The binder covered a surface where β-strands met a helical stretch, with a largely hydrophobic centre and charged residues around its rim. This surface belonged to the FAD-binding FR-type domain of subunit E of Escherichia coli 1,2-phenylacetyl-CoA epoxidase, and the binder was a 125-residue nanobody. All structures and outcomes here were computed, and none was checked by experiment.

Target: TTFHSLTVAKVESETRDAVTITFAVPQPLQEAYRFRPGQHLTLKASFDGEELRRCYSICRSYLPGEISVAVKAIEGGRFSRYAREHIRQGMTLEVMVPQGHFGYQ

Starting nanobody: DVQLVESGGGSVQAGGSLRLSCAASGKTDGILLLGWFRQAPGKEREGVAAGDTETGGTYYADSVKGRFTVSLDNAENTVYLQMNSLKPEDTALYYCAALLHIFSLHLGPKDFDYWGQGTQVTVSS

Structure prediction before any mutation:
């Protein structure tokens, strides 16, 4: 199970309740980030020197230069404003290669 | 929205114990961490302890390890902080806070989406 640093390429509001975050996938990593419907990405962060992880569902059809996750927004728009102010094109995050227990193919 | 309501604060002599509670209500199904921060007069707000709602994992500031225990009751959406062997240095306003997403490499207070009003803990010598 391998994490790589991926760059956020775009952040889009899909609905009041959902934001889509798209990561750029460099050519050397494109095979590692192939996925099937129903898989997820796991992000990690540091909290007080300890590792914290959270899974997000992969959305949209596969394209070899990018991968996107759906993020449920909180009612009232606070996360959407946070995302616009703090999750920007060009920032990097630690993202595990796609994982999942269910395939639809 | 999520609402957080703390209770259990009060005054106690050094060496004593208190138990704080924080009940979360509203749209709580997205909460990843539920935990506690504190702020003493003239100091910055600091993390104290937190529980991971998915794994049950716990996190503690070094200054409270071995003395404080955080626990979660997922059925009641409640986080508890058992504070033992209290010291005057633990005197602070204690806040419950909820984190929903980890879109930062290093998480701090600014990443927590919801906060309670705070409950005062005063420890006299």
């Amino acid at each position: 199970t391998t994490f790589h640093s991926l760059t956020v390429a775009k952040v889009e509001s899909e609905t009041r309740d959902a934001v889509t975050i798209t990561f750029a996938v460099p050519q050397p990593l494109q095979e590692a980030y192939r996925f099937r419907p129903g898989q997820h990405l796991t992000l990690k962060a540091s909290f007080d020197g300890e590792e914290l992880r959270r899974c997000y569902s992969i959305c949209r059809s596969y394209l070899p230069g990018e991968i996107s996750v759906a993020v449920k927004a909180i009612e009232g728009g606070r996360f959407s404003r946070y995302a616009r102010e703090h999750i920007r094109q060009g920032m990097t995050l630690e993202v595990m290669v796609p994982q999942g227990h269910f395939g639809y193919q | 929205d999520v609402q957080l309501v703390e209770s259990g604060g009060g005054s106690v002599q050094a060496g004593g114990s208190l138990r704080l509670s924080c009940a979360a209500s509203g749209k709580t199904d997205g909460i990843l961490l539920l935990g506690w921060f504190r702020q003493a007069p003239g100091k910055e707000r600091e993390g104290v302890a937190a529980g991971d709602t998915e794994t049950g994992g716990t996190y503690y500031a070094d200054s409270v390890k071995g003395r404080f225990t955080v626990s979660l009751d997922n059925a009641e959406n409640t986080v508890y902080l058992q504070m033992n062997s209290l010291k005057p240095e633990d005197t602070a306003l204690y806040y419950c806070a909820a984190l929903l997403h980890i879109f930062s490499l290093h998480l701090g207070p600014k990443d927590f989406d919801y906060w309670g009003q705070g409950t005062q803990v005063t420890v006299s010598s």

Numbering is sequential along each chain, with no antibody scheme. At the start, the binder's CDR3 laid Ile102 across the strands and set Phe103 among hydrophobic side chains, while CDR1 and CDR2 reached the target's Phe47, Leu52 and the charged rim. Each round made substitutions in the parent, the best binder up to that point.

Round 1 put isoleucine in place of both Leu32 and Leu107. The variant seemed, by prediction, to bind more strongly than the parent, and replaced it. Ile32 still lay against the target's Arg54, and Ile107 still met Ala45 and Phe47, with a backbone hydrogen bond to Ser46. Isoleucine's branching favors an extended backbone and may have suited that pairing, but neither substitution was tested alone.

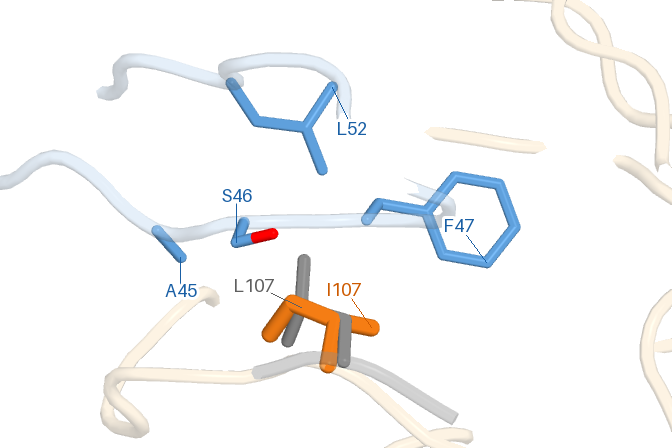
Isoleucine (orange) in place of Leu107 (gray), with the target's Ala45, Ser46, Phe47 and Leu52 in blue. Only one of the repeated predictions is pictured each time, with dashes for its possible hydrogen bonds; the text goes by what most predictions agree on, which may be fewer bonds.

Round 2 combined glutamine in place of Lys27, serine in place of Gly30, arginine in place of Gly57 and methionine in place of Asp113. The set was predicted to outperform the parent and was carried forward. Arg57 formed a salt bridge with the target's Glu50, where glycine had made no lasting contact. Met113 spread along the target's Arg78, Phe79 and Tyr82, a plausible home for a flexible nonpolar chain. Gln27 traded a salt bridge with the target's Glu75 for a hydrogen bond to its backbone, and Ser30 only grazed the surface. The credit could not be divided.

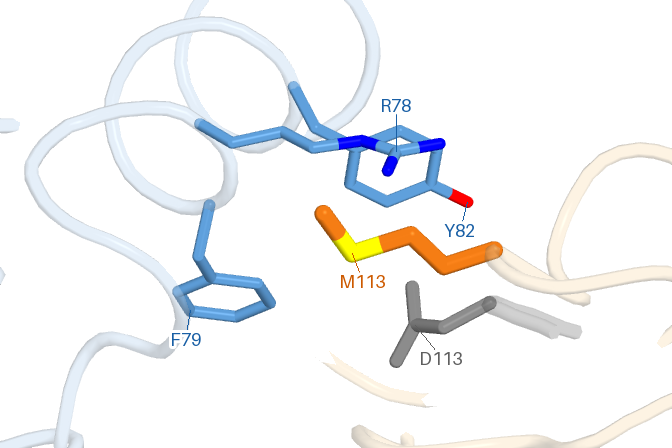
Methionine in place of Asp113, with the target's Arg78, Phe79 and Tyr82.

Round 3 tried lysine in place of Gln27, glycine in place of Arg57, leucine in place of Ile107 and aspartate in place of Met113. Predicted binding worsened sharply. The bridge to the target's Glu50 disappeared, Lys27 found no steady partner, and Asp113 held only Tyr82 of the target's helix. These losses probably added up.

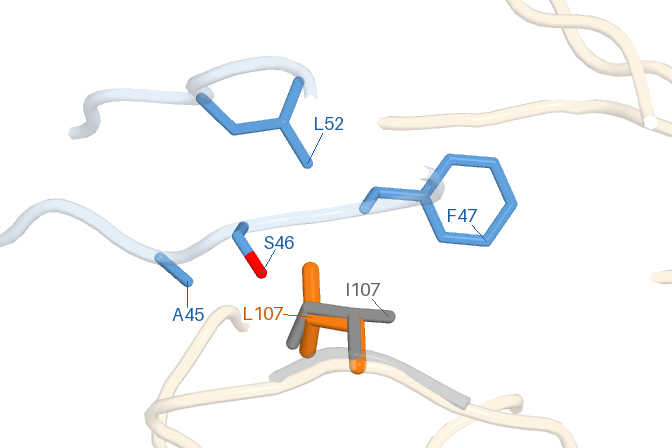
Leucine in place of Ile107, with the target's Ala45, Ser46 and Phe47.

Round 4 introduced threonine in place of Leu33, lysine in place of Arg57, proline in place of Ser104 and arginine in place of Tyr114. Computed affinity fell far below the parent's, and the binder could not be placed reliably. Threonine may have been too small to cover the target's Phe47 and Leu52 as Leu33 had, and Arg114 may have repelled the target's Arg78.

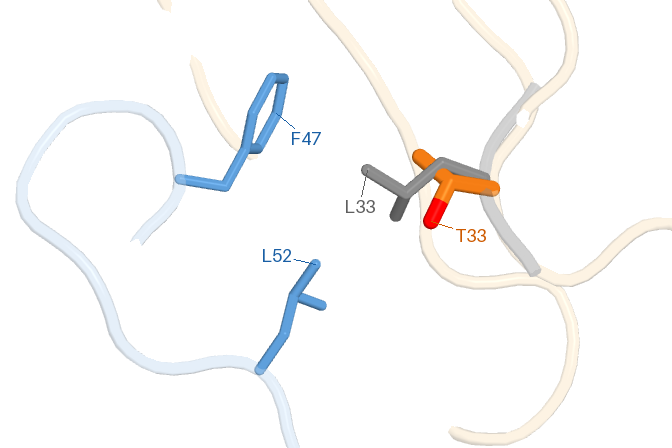
Threonine in place of Leu33, laid onto the parent's pose, with the target's Phe47 and Leu52.

In round 5, phenylalanine in place of Arg57, glutamine in place of Ile102 and tyrosine in place of both Ile107 and Asp111 left a much weaker predicted binder. No dependable complex emerged. Possible causes included losing the charge that paired with the target's Glu50 and putting a polar amide where Ile102 had met the target's Leu43 and Leu52.

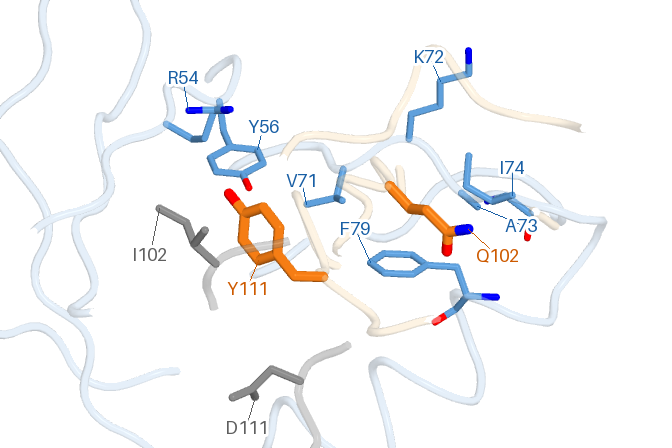
Glutamine in place of Ile102 and tyrosine in place of Asp111, laid onto the parent's pose, with the target's Arg54, Tyr56 and Phe79.

Round 6 put serine in place of Thr53 and valine in place of Tyr114. As modelled, the variant appeared to bind far less strongly than the parent, and its position was uncertain. Thr53 had made no steady contact, whereas Tyr114 had rested on the target's Arg78, which made valine the likelier, though unproven, cause.

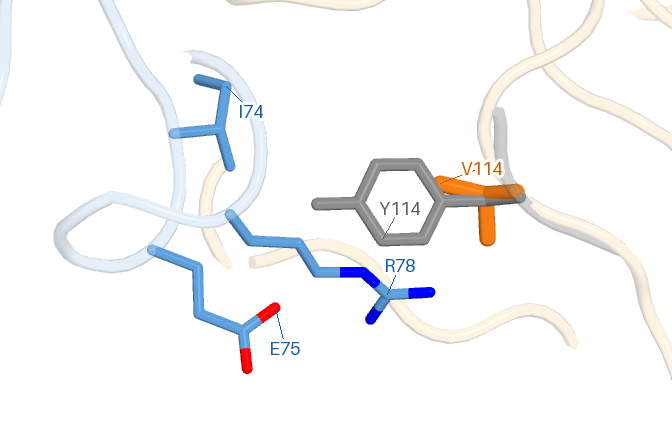
Valine in place of Tyr114, laid onto the parent's pose, with the target's Ile74, Glu75 and Arg78.

In round 7, methionine in place of Ile107 was predicted to underperform the parent by a wide margin. Isoleucine had fitted against the target's strand from Ala45 to Phe47, but methionine gave no trustworthy arrangement. Both are nonpolar, so shape probably mattered here.

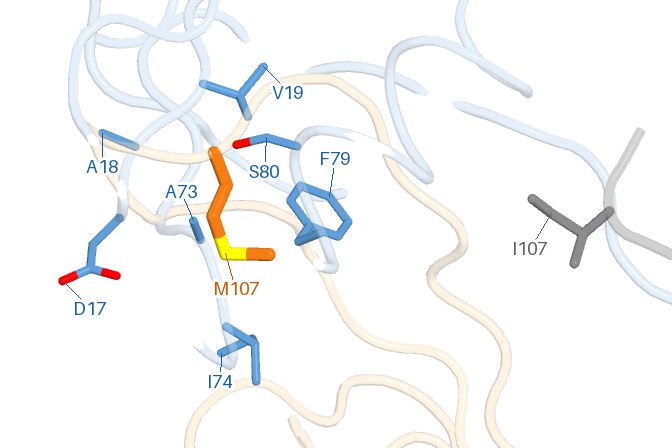
Methionine in place of Ile107, laid onto the parent's pose, with the target's Val19, Ile74 and Phe79.

In round 8, with histidine in place of Tyr59, predicted binding improved, and the variant became the parent. Histidine kept contact with the target's Phe47 and Glu50, gave up Leu52 and added a hydrogen bond to Asp48. The smaller polar ring may have suited this acidic turn. Elsewhere, CDR3 gained hydrogen bonds to the target's Arg54 and Tyr56, while CDR1 lost links to Lys72 and Glu75.

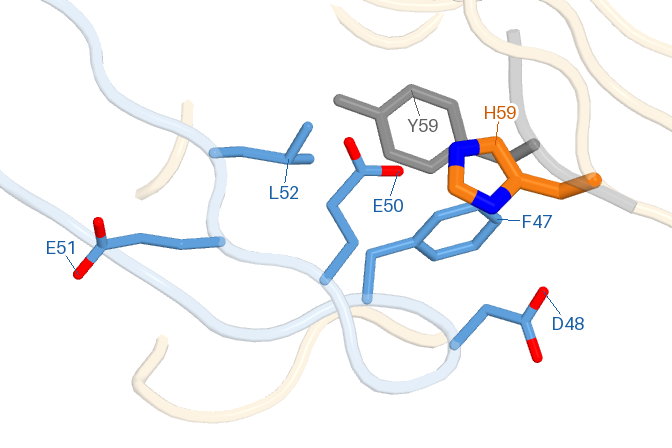
Histidine in place of Tyr59, with the target's Phe47, Asp48 and Glu50.

Round 9 paired valine in place of Leu105 with leucine in place of Ile107. Expected affinity decreased greatly. Both kept their backbone bonds to the target's Ser46, but the shorter valine no longer reached Glu94, and the binder's His59 let go of the target's Asp48. The fit along the strand may have loosened.

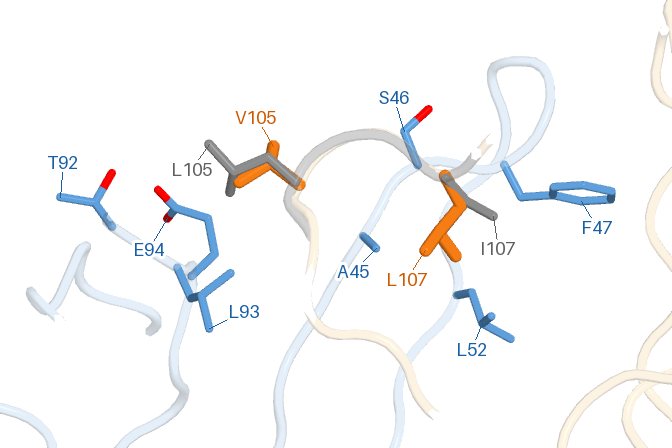
Valine in place of Leu105 and leucine in place of Ile107, with the target's Ser46, Phe47, Leu93 and Glu94.

In round 10, methionine in place of Tyr114 made the nanobody a far weaker binder in the prediction. Tyrosine had leaned on the target's Arg78, and methionine may have been a poorer partner for it, but there was no reliable pose to show this.

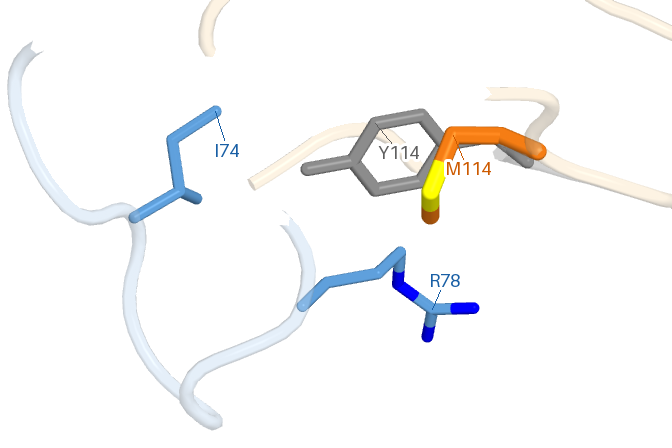
Methionine in place of Tyr114, laid onto the parent's pose, with the target's Ile74 and Arg78.

Round 11 put leucine in place of Lys110. The computed variant seemed to bind much less strongly than the parent and had no well-defined placement. Lysine had lain against the target's His86. Its reach or charge may have mattered, though that contact hardly explained so large a drop.

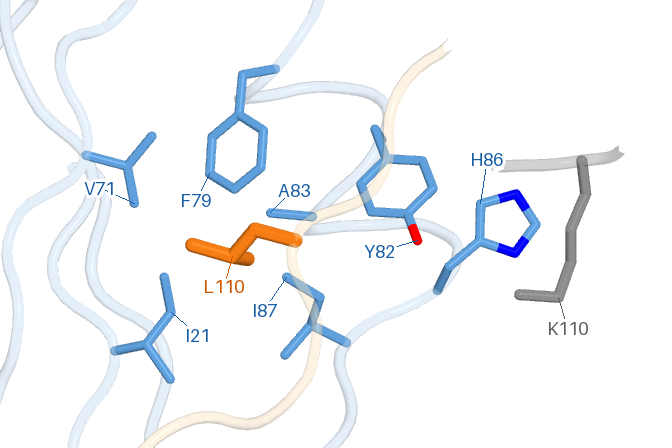
Leucine in place of Lys110, laid onto the parent's pose, with the target's Tyr82, His86 and Ile87.

In round 12, isoleucine in place of Phe103 and asparagine in place of Tyr114 together underperformed the parent in predicted binding. Ile103 kept the target's Phe79 and Ile87 and picked up Tyr82, but lost Ile21, Leu43, Tyr56, Val69 and Val71, suggesting an underfilled pocket. Asn114 merely brushed the target's Ile74 and Arg78, so it could also have contributed.

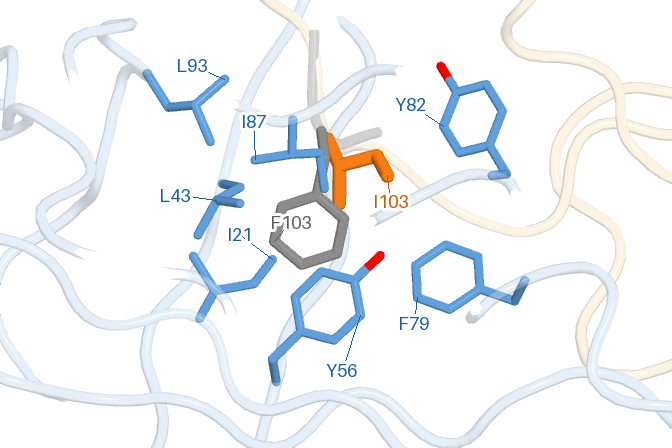
Isoleucine in place of Phe103, with the target's Ile21, Leu43, Tyr56, Phe79 and Ile87.

In round 13, with aspartate in place of Tyr114, modelled binding held about level, and the parent was retained. Aspartate stayed against the target's Arg78 and added a salt bridge to it. Charge pairing apparently made up for the missing ring.

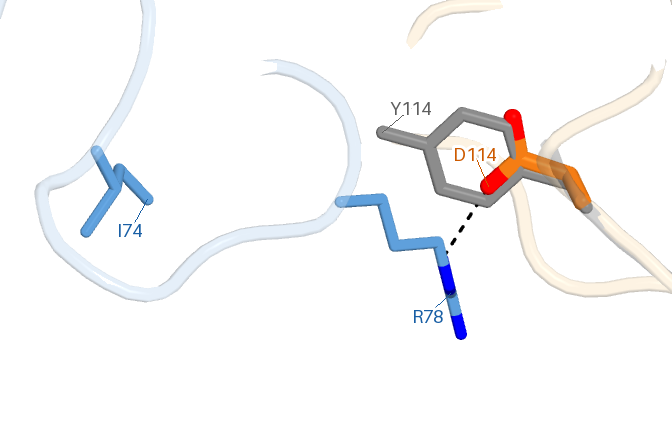
Aspartate in place of Tyr114, with the target's Ile74 and Arg78.

Round 14 used lysine in place of Gln27, glycine in place of Arg57, tyrosine in place of His59 and leucine in place of Ile107. Predicted affinity dropped steeply relative to the parent. The bridge to the target's Glu50 and the hydrogen bond to Asp48 both vanished, probably weakening the hold on the acidic turn. The binder's Phe103 also lost the target's Leu43 and Tyr56.

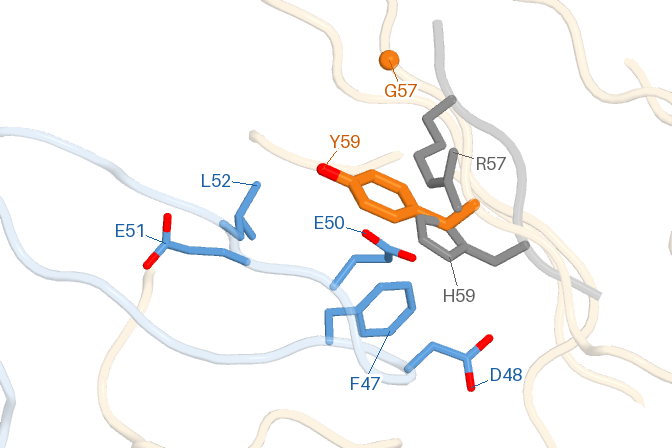
Tyrosine in place of His59 and glycine in place of Arg57, with the target's Phe47, Asp48 and Glu50.

In round 15, phenylalanine in place of Leu100 and leucine in place of Ile107 were expected to leave a much weaker binder. Phe100 touched the target's Ile74 but lacked the earlier backbone bond to Arg54. Leu107 kept isoleucine's contacts, yet the binder's Arg57 and His59 lost their bonds to the acidic turn, perhaps because the whole nanobody had shifted.

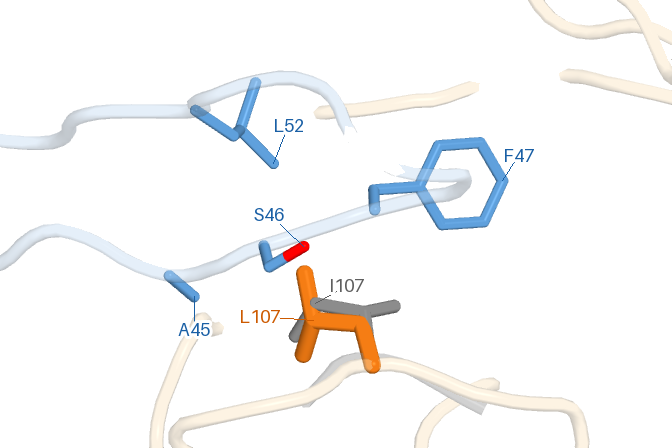
Leucine in place of Ile107, with the target's Ala45, Ser46, Phe47 and Leu52.

Round 16 brought aspartate in place of both Ser30 and His101, lysine in place of Phe112 and phenylalanine in place of Tyr114. By prediction, the variant seemed to bind far more weakly than the parent, with no credible pose. His101 had hydrogen-bonded to the target's Arg54 and Tyr56, and Phe112 had rested against the target's Phe47. Swapping these rings for charges was plausibly costly, although no substitution was isolated.

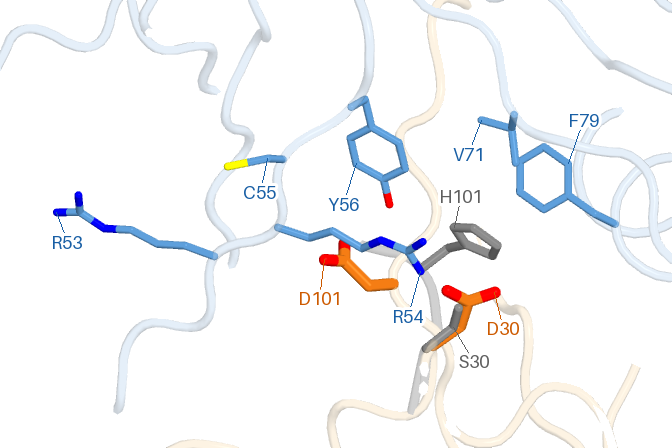
Aspartate in place of His101 and Ser30, laid onto the parent's pose, with the target's Arg54, Tyr56 and Phe79.

The best design was the one from round 8, carrying Gln27, Ser30, Ile32, Arg57, His59, Ile107 and Met113. It was predicted to bind far better than the starting nanobody, with a confidently modelled interface.

Final nanobody: DVQLVESGGGSVQAGGSLRLSCAASGQTDSIILLGWFRQAPGKEREGVAAGDTETGRTHYADSVKGRFTVSLDNAENTVYLQMNSLKPEDTALYYCAALLHIFSLHIGPKDFMYWGQGTQVTVSS

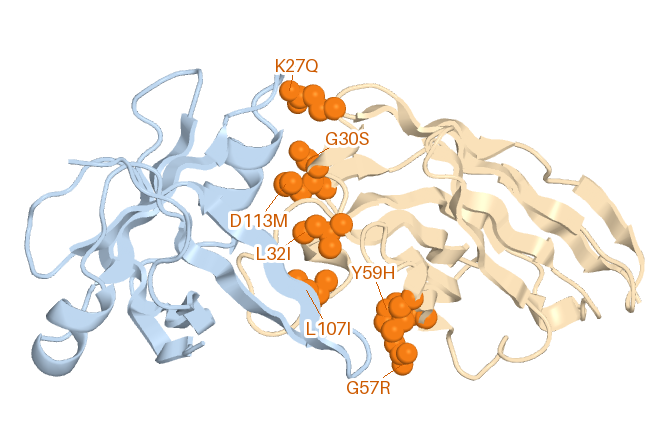
The whole final complex, with the target pale blue, the binder pale orange and side chains that differ from the start as orange spheres.

The predictions favored a binder whose CDR3 carried the hydrophobic centre: a large aromatic at 103 for the pocket, aliphatic chains at 102 and 105, and isoleucine at 107, with the backbones of 105 and 107 bonded to the target's Ser46. His101 supplied hydrogen bonds nearby, and Leu33 and Phe112 covered the target's Phe47. At the edges, the favored design offered a positive charge at 57 for the target's Glu50, histidine at 59 for Asp48, methionine at 113 for the helix, lysine at 110 for His86 and tyrosine at 114 for Arg78, where aspartate served about as well.

The clearest things the predictions disfavored were methionine at 107 or 114 and leucine at 110, each tested alone. Every variant that restored Leu107 or removed Arg57 also fared much worse, and those that shrank the central hydrophobic side chains or made them polar lost ground, though always alongside other substitutions.